Designing a minibinder for the propanediol dehydratase medium subunit

The target is the medium subunit of Veillonella propanediol dehydratase, possibly just one domain of it.

Target sequence: MEVIIAPKPTIMIYHHPNVSVETIQDLLFGIEEEGIPYSLEARAASDDILLMADEASHASALSVGVGCSADTLVLSYKNLPPHQFIYRLRNYKQAKQTMRALGANAARLVKGNPFKTDPGLEVAF

Starting binder sequence: QRPNLRKLFEMIDEWAKDNGIDDDEFDDIIEKLLNALPGYKDDPELKAEADELFKEYKKRRKQ

Co-folded model of the target and the binder:
Amino acid sequence: MEVIIAPKPTIMIYHHPNVSVETIQDLLFGIEEEGIPYSLEARAASDDILLMADEASHASALSVGVGCSADTLVLSYKNLPPHQFIYRLRNYKQAKQTMRALGANAARLVKGNPFKTDPGLEVAF
Amino acid sequence: QRPNLRKLFEMIDEWAKDNGIDDDEFDDIIEKLLNALPGYKDDPELKAEADELFKEYKKRRKQ
């Protein structure tokens, strides 16, 4: 029986319900500029943004997830330990250019291309 | 800022032990992340460090 609609091969973005597309549009532009598709999904608000990003990475057919709270973005990869991140950006509303770099880096992780550097991105390693 | 390659290897080694990842998959994951590090491809000192870490973790996997 083949009734399954396969998941889209996209970067998955899990976000708090109160975060609008307009608020994170620079994140999305960063991903789009690199030519990788993404999916957005509202999830119940949680203070554990690292877990949200990790869950998004596991839901992503491309193994790349972004967690998005009201003030923090986290880039994660399925093959990292739980609660690990690659990049984190706090207070992203005040850092549109850095938010765009984070989006580009999510796509670059999919492609295996070198990350953009940005002084606003907190780096895990 | 210089990336912490040992931290990267340790994190993936820890994850690999928990998930039963074989040697080839471990190496593939590490190479993917190394190639995403800014400047890694053009830094012979970082590449030499990574080579030593690959040898070190290969020994750990052999028992």

Every structure here is a computed model, and every gain, loss or tie in binding is an estimate rather than a measurement.

Round 1. Is Asn35Tyr, in the binder's second helix, a predicted upgrade over the reference (the best design so far, here the starting binder)? Result: No, it's a downgrade. Asn35 only grazes the target's Gly112, Asn113 and Pro114. With tyrosine there is no reliable model of the complex, so the contacts cannot explain the loss.

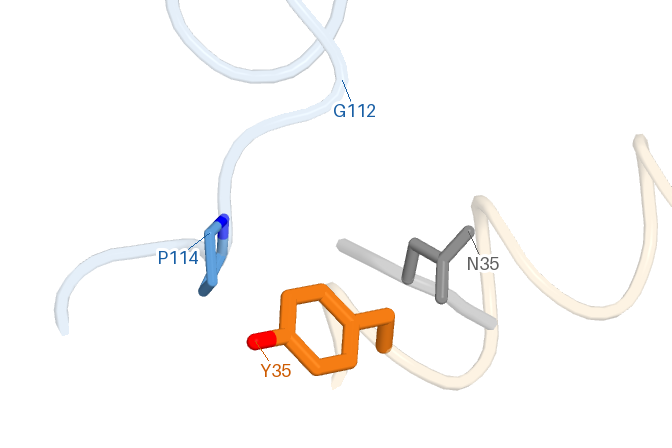
Asn35Tyr beside target Gly112 and Pro114, with the old side chain gray, the new one orange and target residues blue. Only one of the repeated predictions is pictured each time, with dashes for its possible hydrogen bonds; the text follows the consensus of the predictions, so the two can differ.

Round 2. Does Ile12Val, in the first helix, weaken predicted binding? Result: No, it strengthens it. Ile12 brushes target Asn79 and Leu80, and valine brushes only Leu80. Nearby, binder Met11 gains packing against Leu80, Glu14 reaches target Pro81, and Trp15 hydrogen-bonds to the backbone of target Lys78. Losing a methyl group may let the helix settle more snugly. This design becomes the reference.

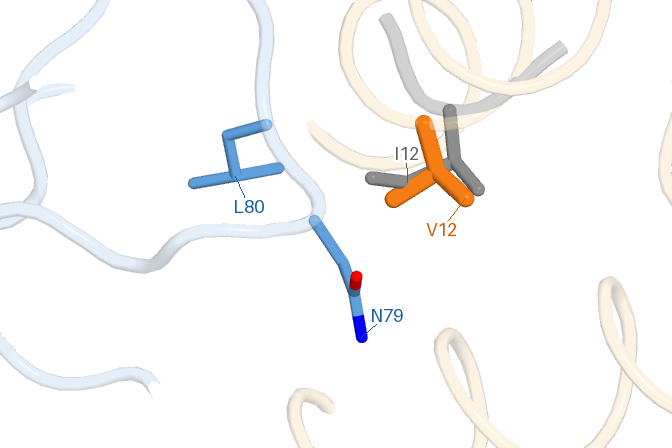
Ile12Val with target Asn79 and Leu80.

Round 3. How does Trp15His, in the first helix, affect predicted binding? Result: Binding is greatly improved. Both rings rest against the target loop of Asn79, Leu80 and Pro81, and histidine even gives up the hydrogen bond to Lys78. No new contact explains the gain, but a single ring may fit this loop more easily than tryptophan's double ring. His15 joins Val12 in the reference.

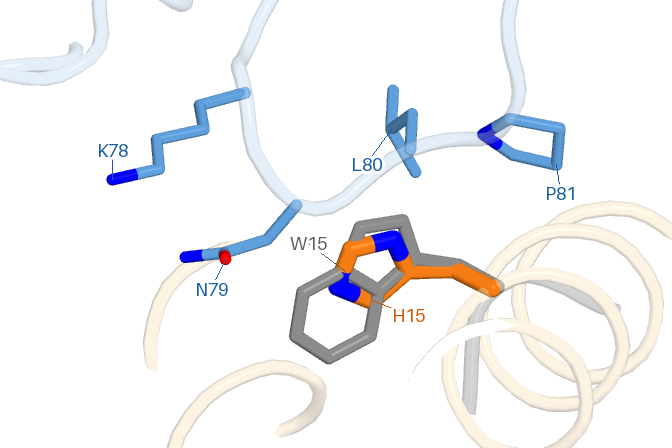
Trp15His with target Lys78 through Pro81.

Round 4. Is Gln1Arg, at the binder's N-terminus, expected to increase affinity? Result: No; no change is expected. Glutamine has no consistent contact, and the longer arginine just skims target Val123, which offers its charge no partner. The reference keeps Gln1.

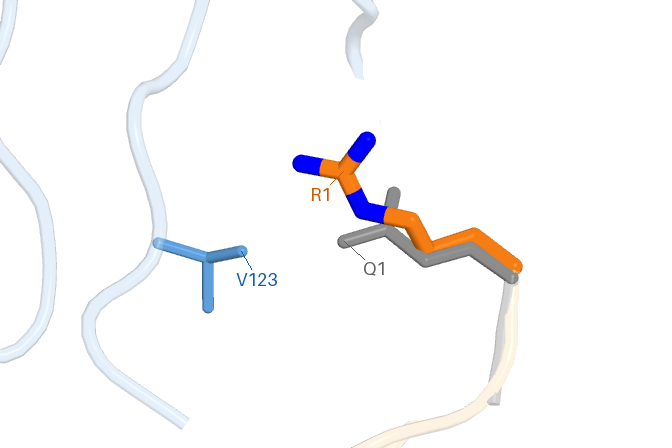
Gln1Arg with target Val123.

Round 5. Does Asn35Tyr, made on the current reference, show enhanced predicted affinity? Result: No, comparable. Tyrosine grazes target Gly112, Asn113 and Pro114 just as asparagine does, so its ring adds no real packing. The penalty in round 1 apparently depends on the rest of the binder. Asn35 stays.

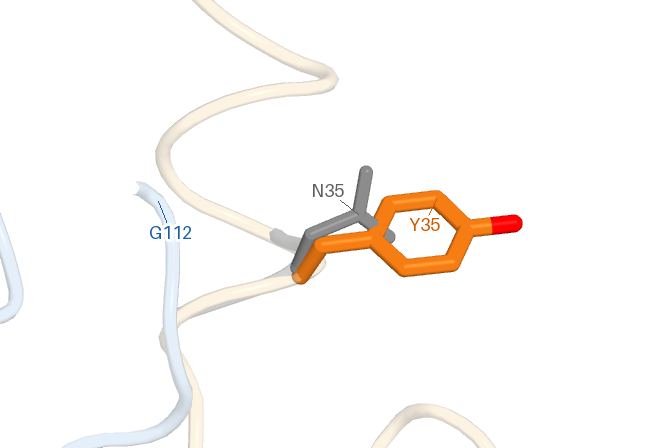
Asn35Tyr with target Gly112.

Round 6. Are Lys7Glu, His15Gln and Lys32Leu together a predicted upgrade? Result: No, they're a large downgrade. Position 7, in the first helix, reverses its charge but still only brushes target Ala124. Gln15 keeps the loop packing and adds a hydrogen bond to the backbone of target Lys78. In the second helix, Leu32 lies against target Tyr77 and Leu109 as lysine does, but cannot make lysine's hydrogen bonds to the Leu109 and Val110 backbone. Any of the three could be responsible, and none is kept.

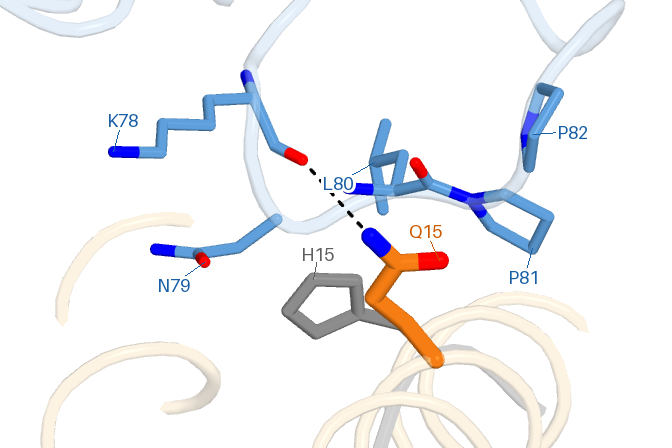
His15Gln with target Lys78 through Pro82.

Round 7. Do Leu8Ile, His15Thr and Leu37Asp together weaken predicted binding? Result: Yes, severely. In the reference, Leu8 of the first helix and Leu37, in the loop after the second, both press against target Phe125, while His15 covers Asn79 through Pro81. The variant yields no dependable pose. A negative charge beside Phe125 is a plausible problem, as is the missing ring at 15, but the effects cannot be separated. The reference stands.

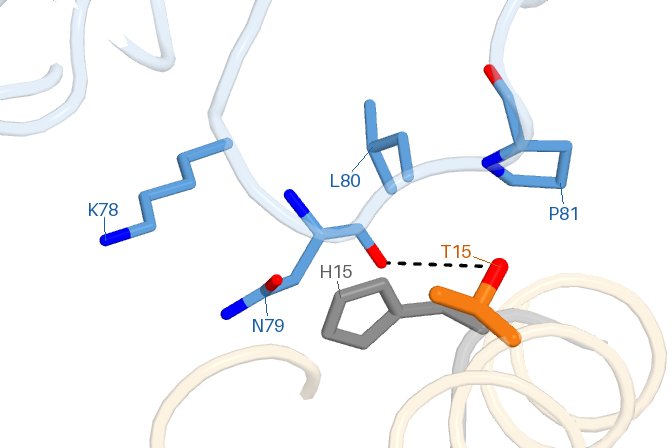
His15Thr with target Lys78 through Pro81.

Round 8. What is the predicted binding outcome of His15Tyr? Result: Unchanged binding. Tyrosine covers the same three target residues, Asn79, Leu80 and Pro81, and adds a hydrogen bond to Asn79. That bond brings no net benefit, which suggests the ring's packing matters more. His15 remains.

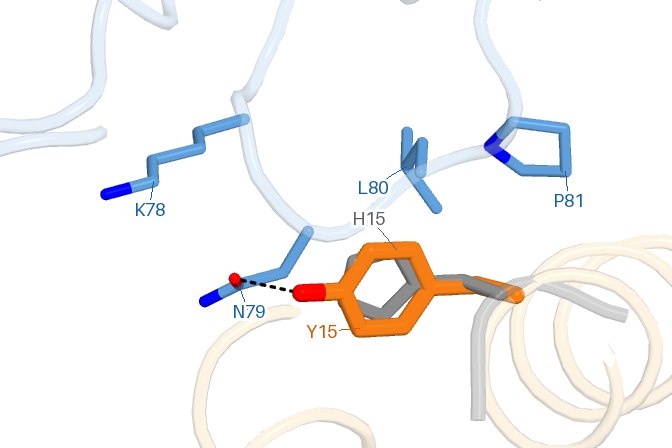
His15Tyr with target Lys78 through Pro81.

Round 9. Are Lys7Leu, His15Phe and Asn35Met together expected to increase affinity? Result: No; a decrease is expected. All three become more hydrophobic without finding new partners on the target. Leu7 still skims Ala124, Phe15 lies on Asn79 through Pro81, and Met35 grazes Gly112 through Pro114. The contacts do not account for the decline, and the changes are dropped.

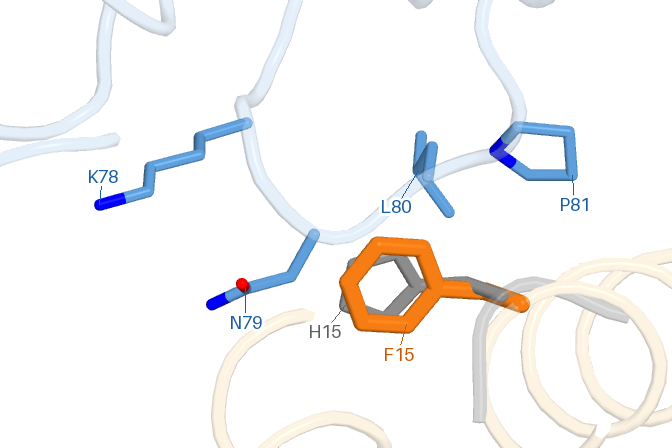
His15Phe with target Lys78 through Pro81.

Round 10. Does Leu33Ile, in the second helix, show enhanced predicted affinity? Result: No, sharply diminished. Leucine packs against target Tyr77, whereas isoleucine leaves it for Leu80, Ile86 and Phe125. Other binder residues shift too: Met11 trades target Leu80 for Pro81, Glu14 loses Pro81, and Ile21 and Glu25 reach Asn79. Branching next to the backbone seems to push the binder into a poorer fit despite the new contacts. Leu33 is retained.

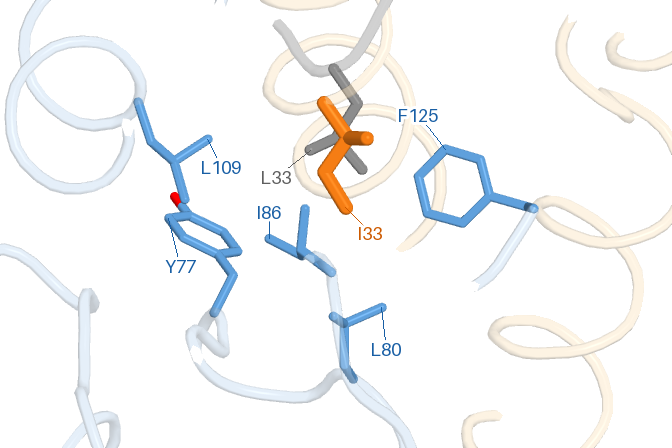
Leu33Ile with target Tyr77, Leu80, Ile86, Leu109 and Phe125.

Round 11. Is the combination of Ile29Val, Ala36Val and Pro38Gly a predicted upgrade? Result: No, it's a steep downgrade. In the second helix, Val29 keeps the contact with target Asn79. Val36 preserves alanine's packing and backbone hydrogen bond with target Phe115 and adds Leu109 and Gly112. In the following loop, Gly38 loses proline's packing against target Phe115 and Thr117. Binder Asn4 also leaves target Phe125, and Lys32 stops packing against Leu109. Swapping rigid proline for flexible glycine is a likely contributor, though it is not tested alone. The reference is unchanged.

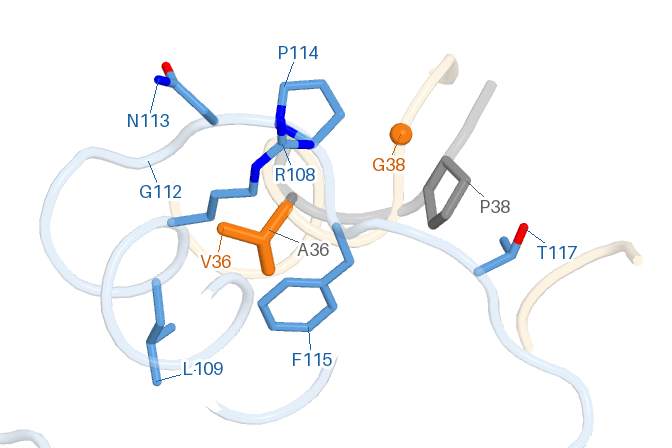
Ala36Val and Pro38Gly with target Arg108, Leu109, Gly112 through Phe115, and Thr117.

Round 12. Does His15Phe alone weaken predicted binding? Result: No, binding looks unaffected. Phenylalanine matches histidine's packing against target Asn79, Leu80 and Pro81, so the ring's nitrogens appear dispensable. The loss in round 9 therefore probably involves Lys7Leu, Asn35Met or the combination. The reference keeps His15.

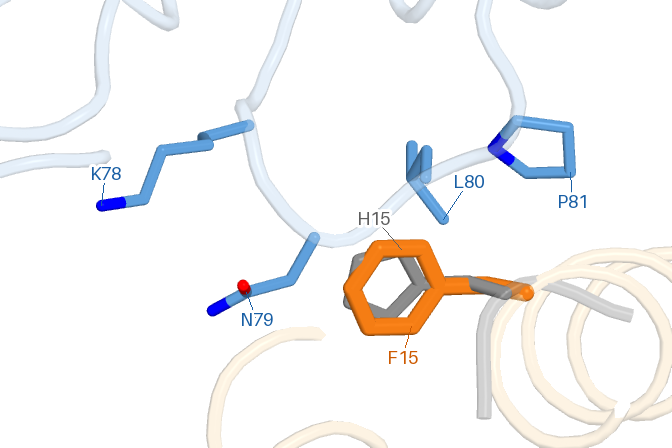
His15Phe with target Lys78 through Pro81.

Round 13. How do Glu14Lys, Lys32Phe and Asn35Ser together affect predicted binding? Result: Binding is unchanged. Position 14, in the first helix, rests on target Pro81 with either charge. Phe32 forfeits lysine's backbone hydrogen bonds but keeps target Tyr77 and Leu109 and extends to Gly112. Ser35 gains a hydrogen bond to the Gly112 backbone. Gains and losses may cancel, and none of these changes is carried forward.

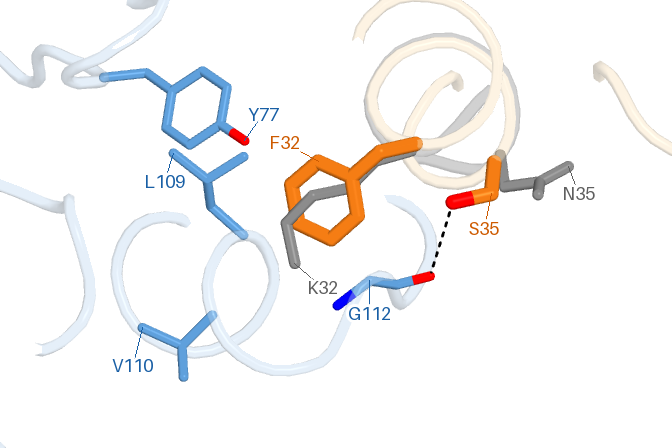
Lys32Phe and Asn35Ser with target Tyr77, Leu109, Val110 and Gly112.

Round 14. Is Lys7Phe expected to increase affinity? Result: No; a large decrease is expected. Lysine only brushes target Ala124, while phenylalanine packs against Gln84 instead. Meanwhile binder Asn4 loses target Phe125, and His15 loses Pro81. The rigid ring may win its contact by unseating the first helix. Lys7 stays, and every replacement tried for it so far belongs to a poorer design.

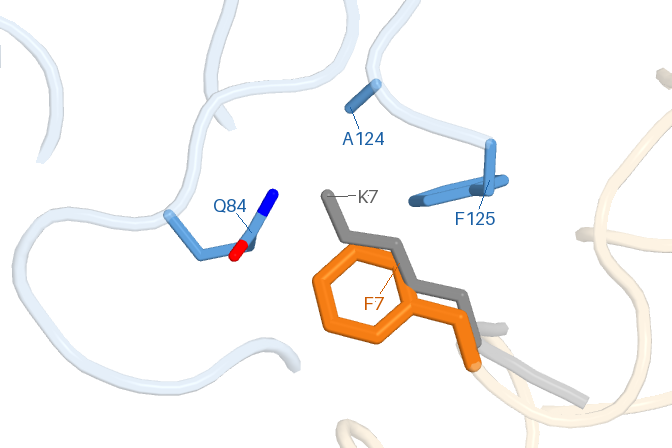
Lys7Phe with target Gln84, Ala124 and Phe125.

Round 15. Does the variant with Gln1Arg, Lys32Phe and Leu37Ile show enhanced predicted affinity? Result: Yes, enhanced. Arg1 skims target Val123, and Phe32 again trades hydrogen bonds for broader packing across Tyr77, Leu109 and Gly112. Ile37 keeps leucine's contact with target Phe125, and binder Met11 gains Ala124. Since Gln1Arg alone is neutral, a better hydrophobic fit at 32, 37 or both is plausible, but neither is isolated. All three enter the reference.

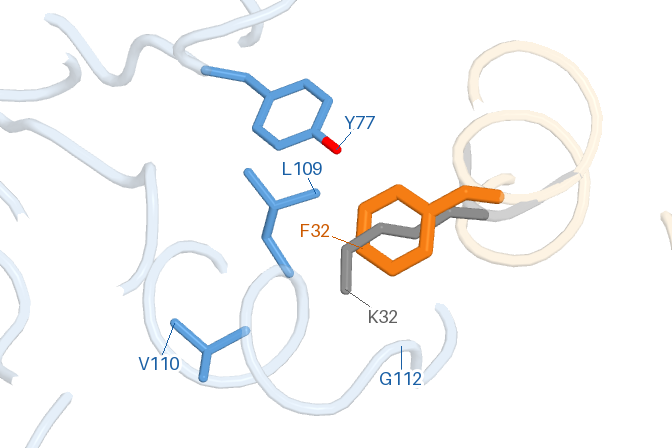
Lys32Phe with target Tyr77, Leu109, Val110 and Gly112.

Round 16. Is Ala36Met a predicted upgrade? Result: No, it's a sideways move. Methionine retains the packing and backbone hydrogen bond with target Phe115 and spreads over Arg108, Leu109, Gly112 and Asn113. The extra contact may only repay the cost of ordering a flexible side chain. Ala36 remains.

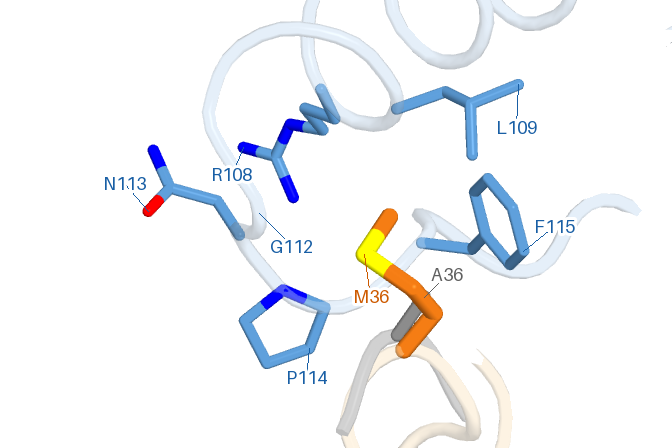
Ala36Met with target Arg108, Leu109 and Gly112 through Phe115.

Round 17. Does Asn35Met alone weaken predicted binding? Result: No, binding looks unaffected. Asparagine grazes target Gly112 and Pro114, and methionine only Pro114, as suits a position on the rim of the interface. This casts more suspicion on Lys7Leu in round 9, although the reference has since changed. Asn35 is kept.

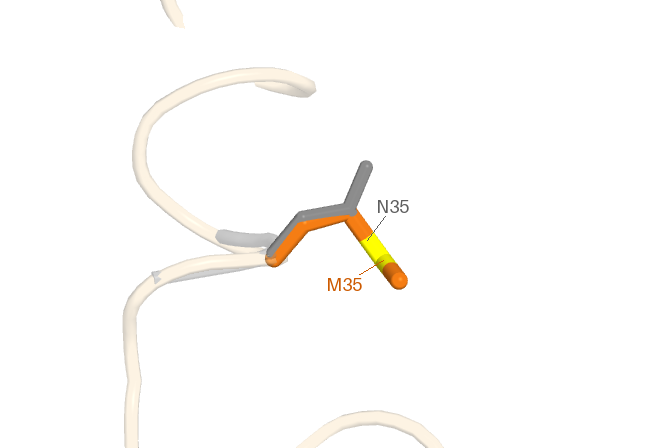
Asn35Met, with no target residue close enough to be drawn.

Round 18. What is the predicted binding outcome of Arg1Thr? Result: Unchanged binding. The shorter threonine loses the faint contact with target Val123 at no apparent cost, further evidence that position 1 contributes little. The reference keeps Arg1.

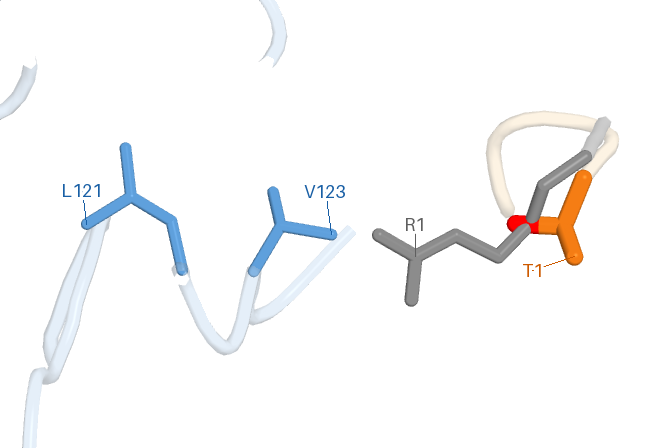
Arg1Thr with target Leu121 and Val123.

The best design is the round 15 reference, carrying Gln1Arg, Ile12Val, Trp15His, Lys32Phe and Leu37Ile. It is predicted to bind far better than the starting binder, and its interface is modelled with confidence.

Final binder sequence: RRPNLRKLFEMVDEHAKDNGIDDDEFDDIIEFLLNAIPGYKDDPELKAEADELFKEYKKRRKQ

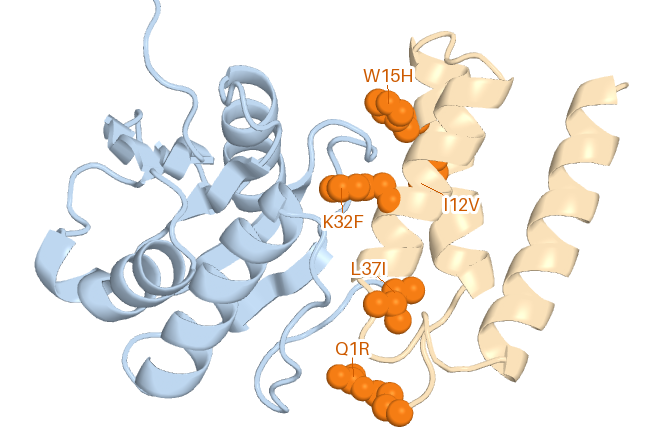
The whole final complex, with the target pale blue, the binder pale orange and side chains that differ from the start as orange spheres.

The predictions favor a binder that grips this target mainly through packing. The target's Phe125 is surrounded by binder Asn4, Lys7, Leu8, Met11 and Ile37. Its loop from Asn79 to Pro81 meets Met11, Glu14 and Ile29, and favors a single aromatic ring at 15 (histidine, tyrosine or phenylalanine) with a compact valine at 12. Target Tyr77 suits leucine at 33 and, with Leu109, accommodates phenylalanine or lysine at 32. Target Phe115 takes a backbone hydrogen bond with position 36, where alanine is enough, and packs against Pro38. Positions 1 and 35 are largely tolerant in the improved designs.

The predictions argue against tryptophan at 15, isoleucine at 33 and phenylalanine at 7. Other replacements for Lys7, a nonaromatic residue at 15, aspartate at 37 and glycine at 38 also deserve caution, though that evidence comes only from combined changes. Extra contacts are not enough to raise predicted affinity, and those that displace existing packing are best avoided.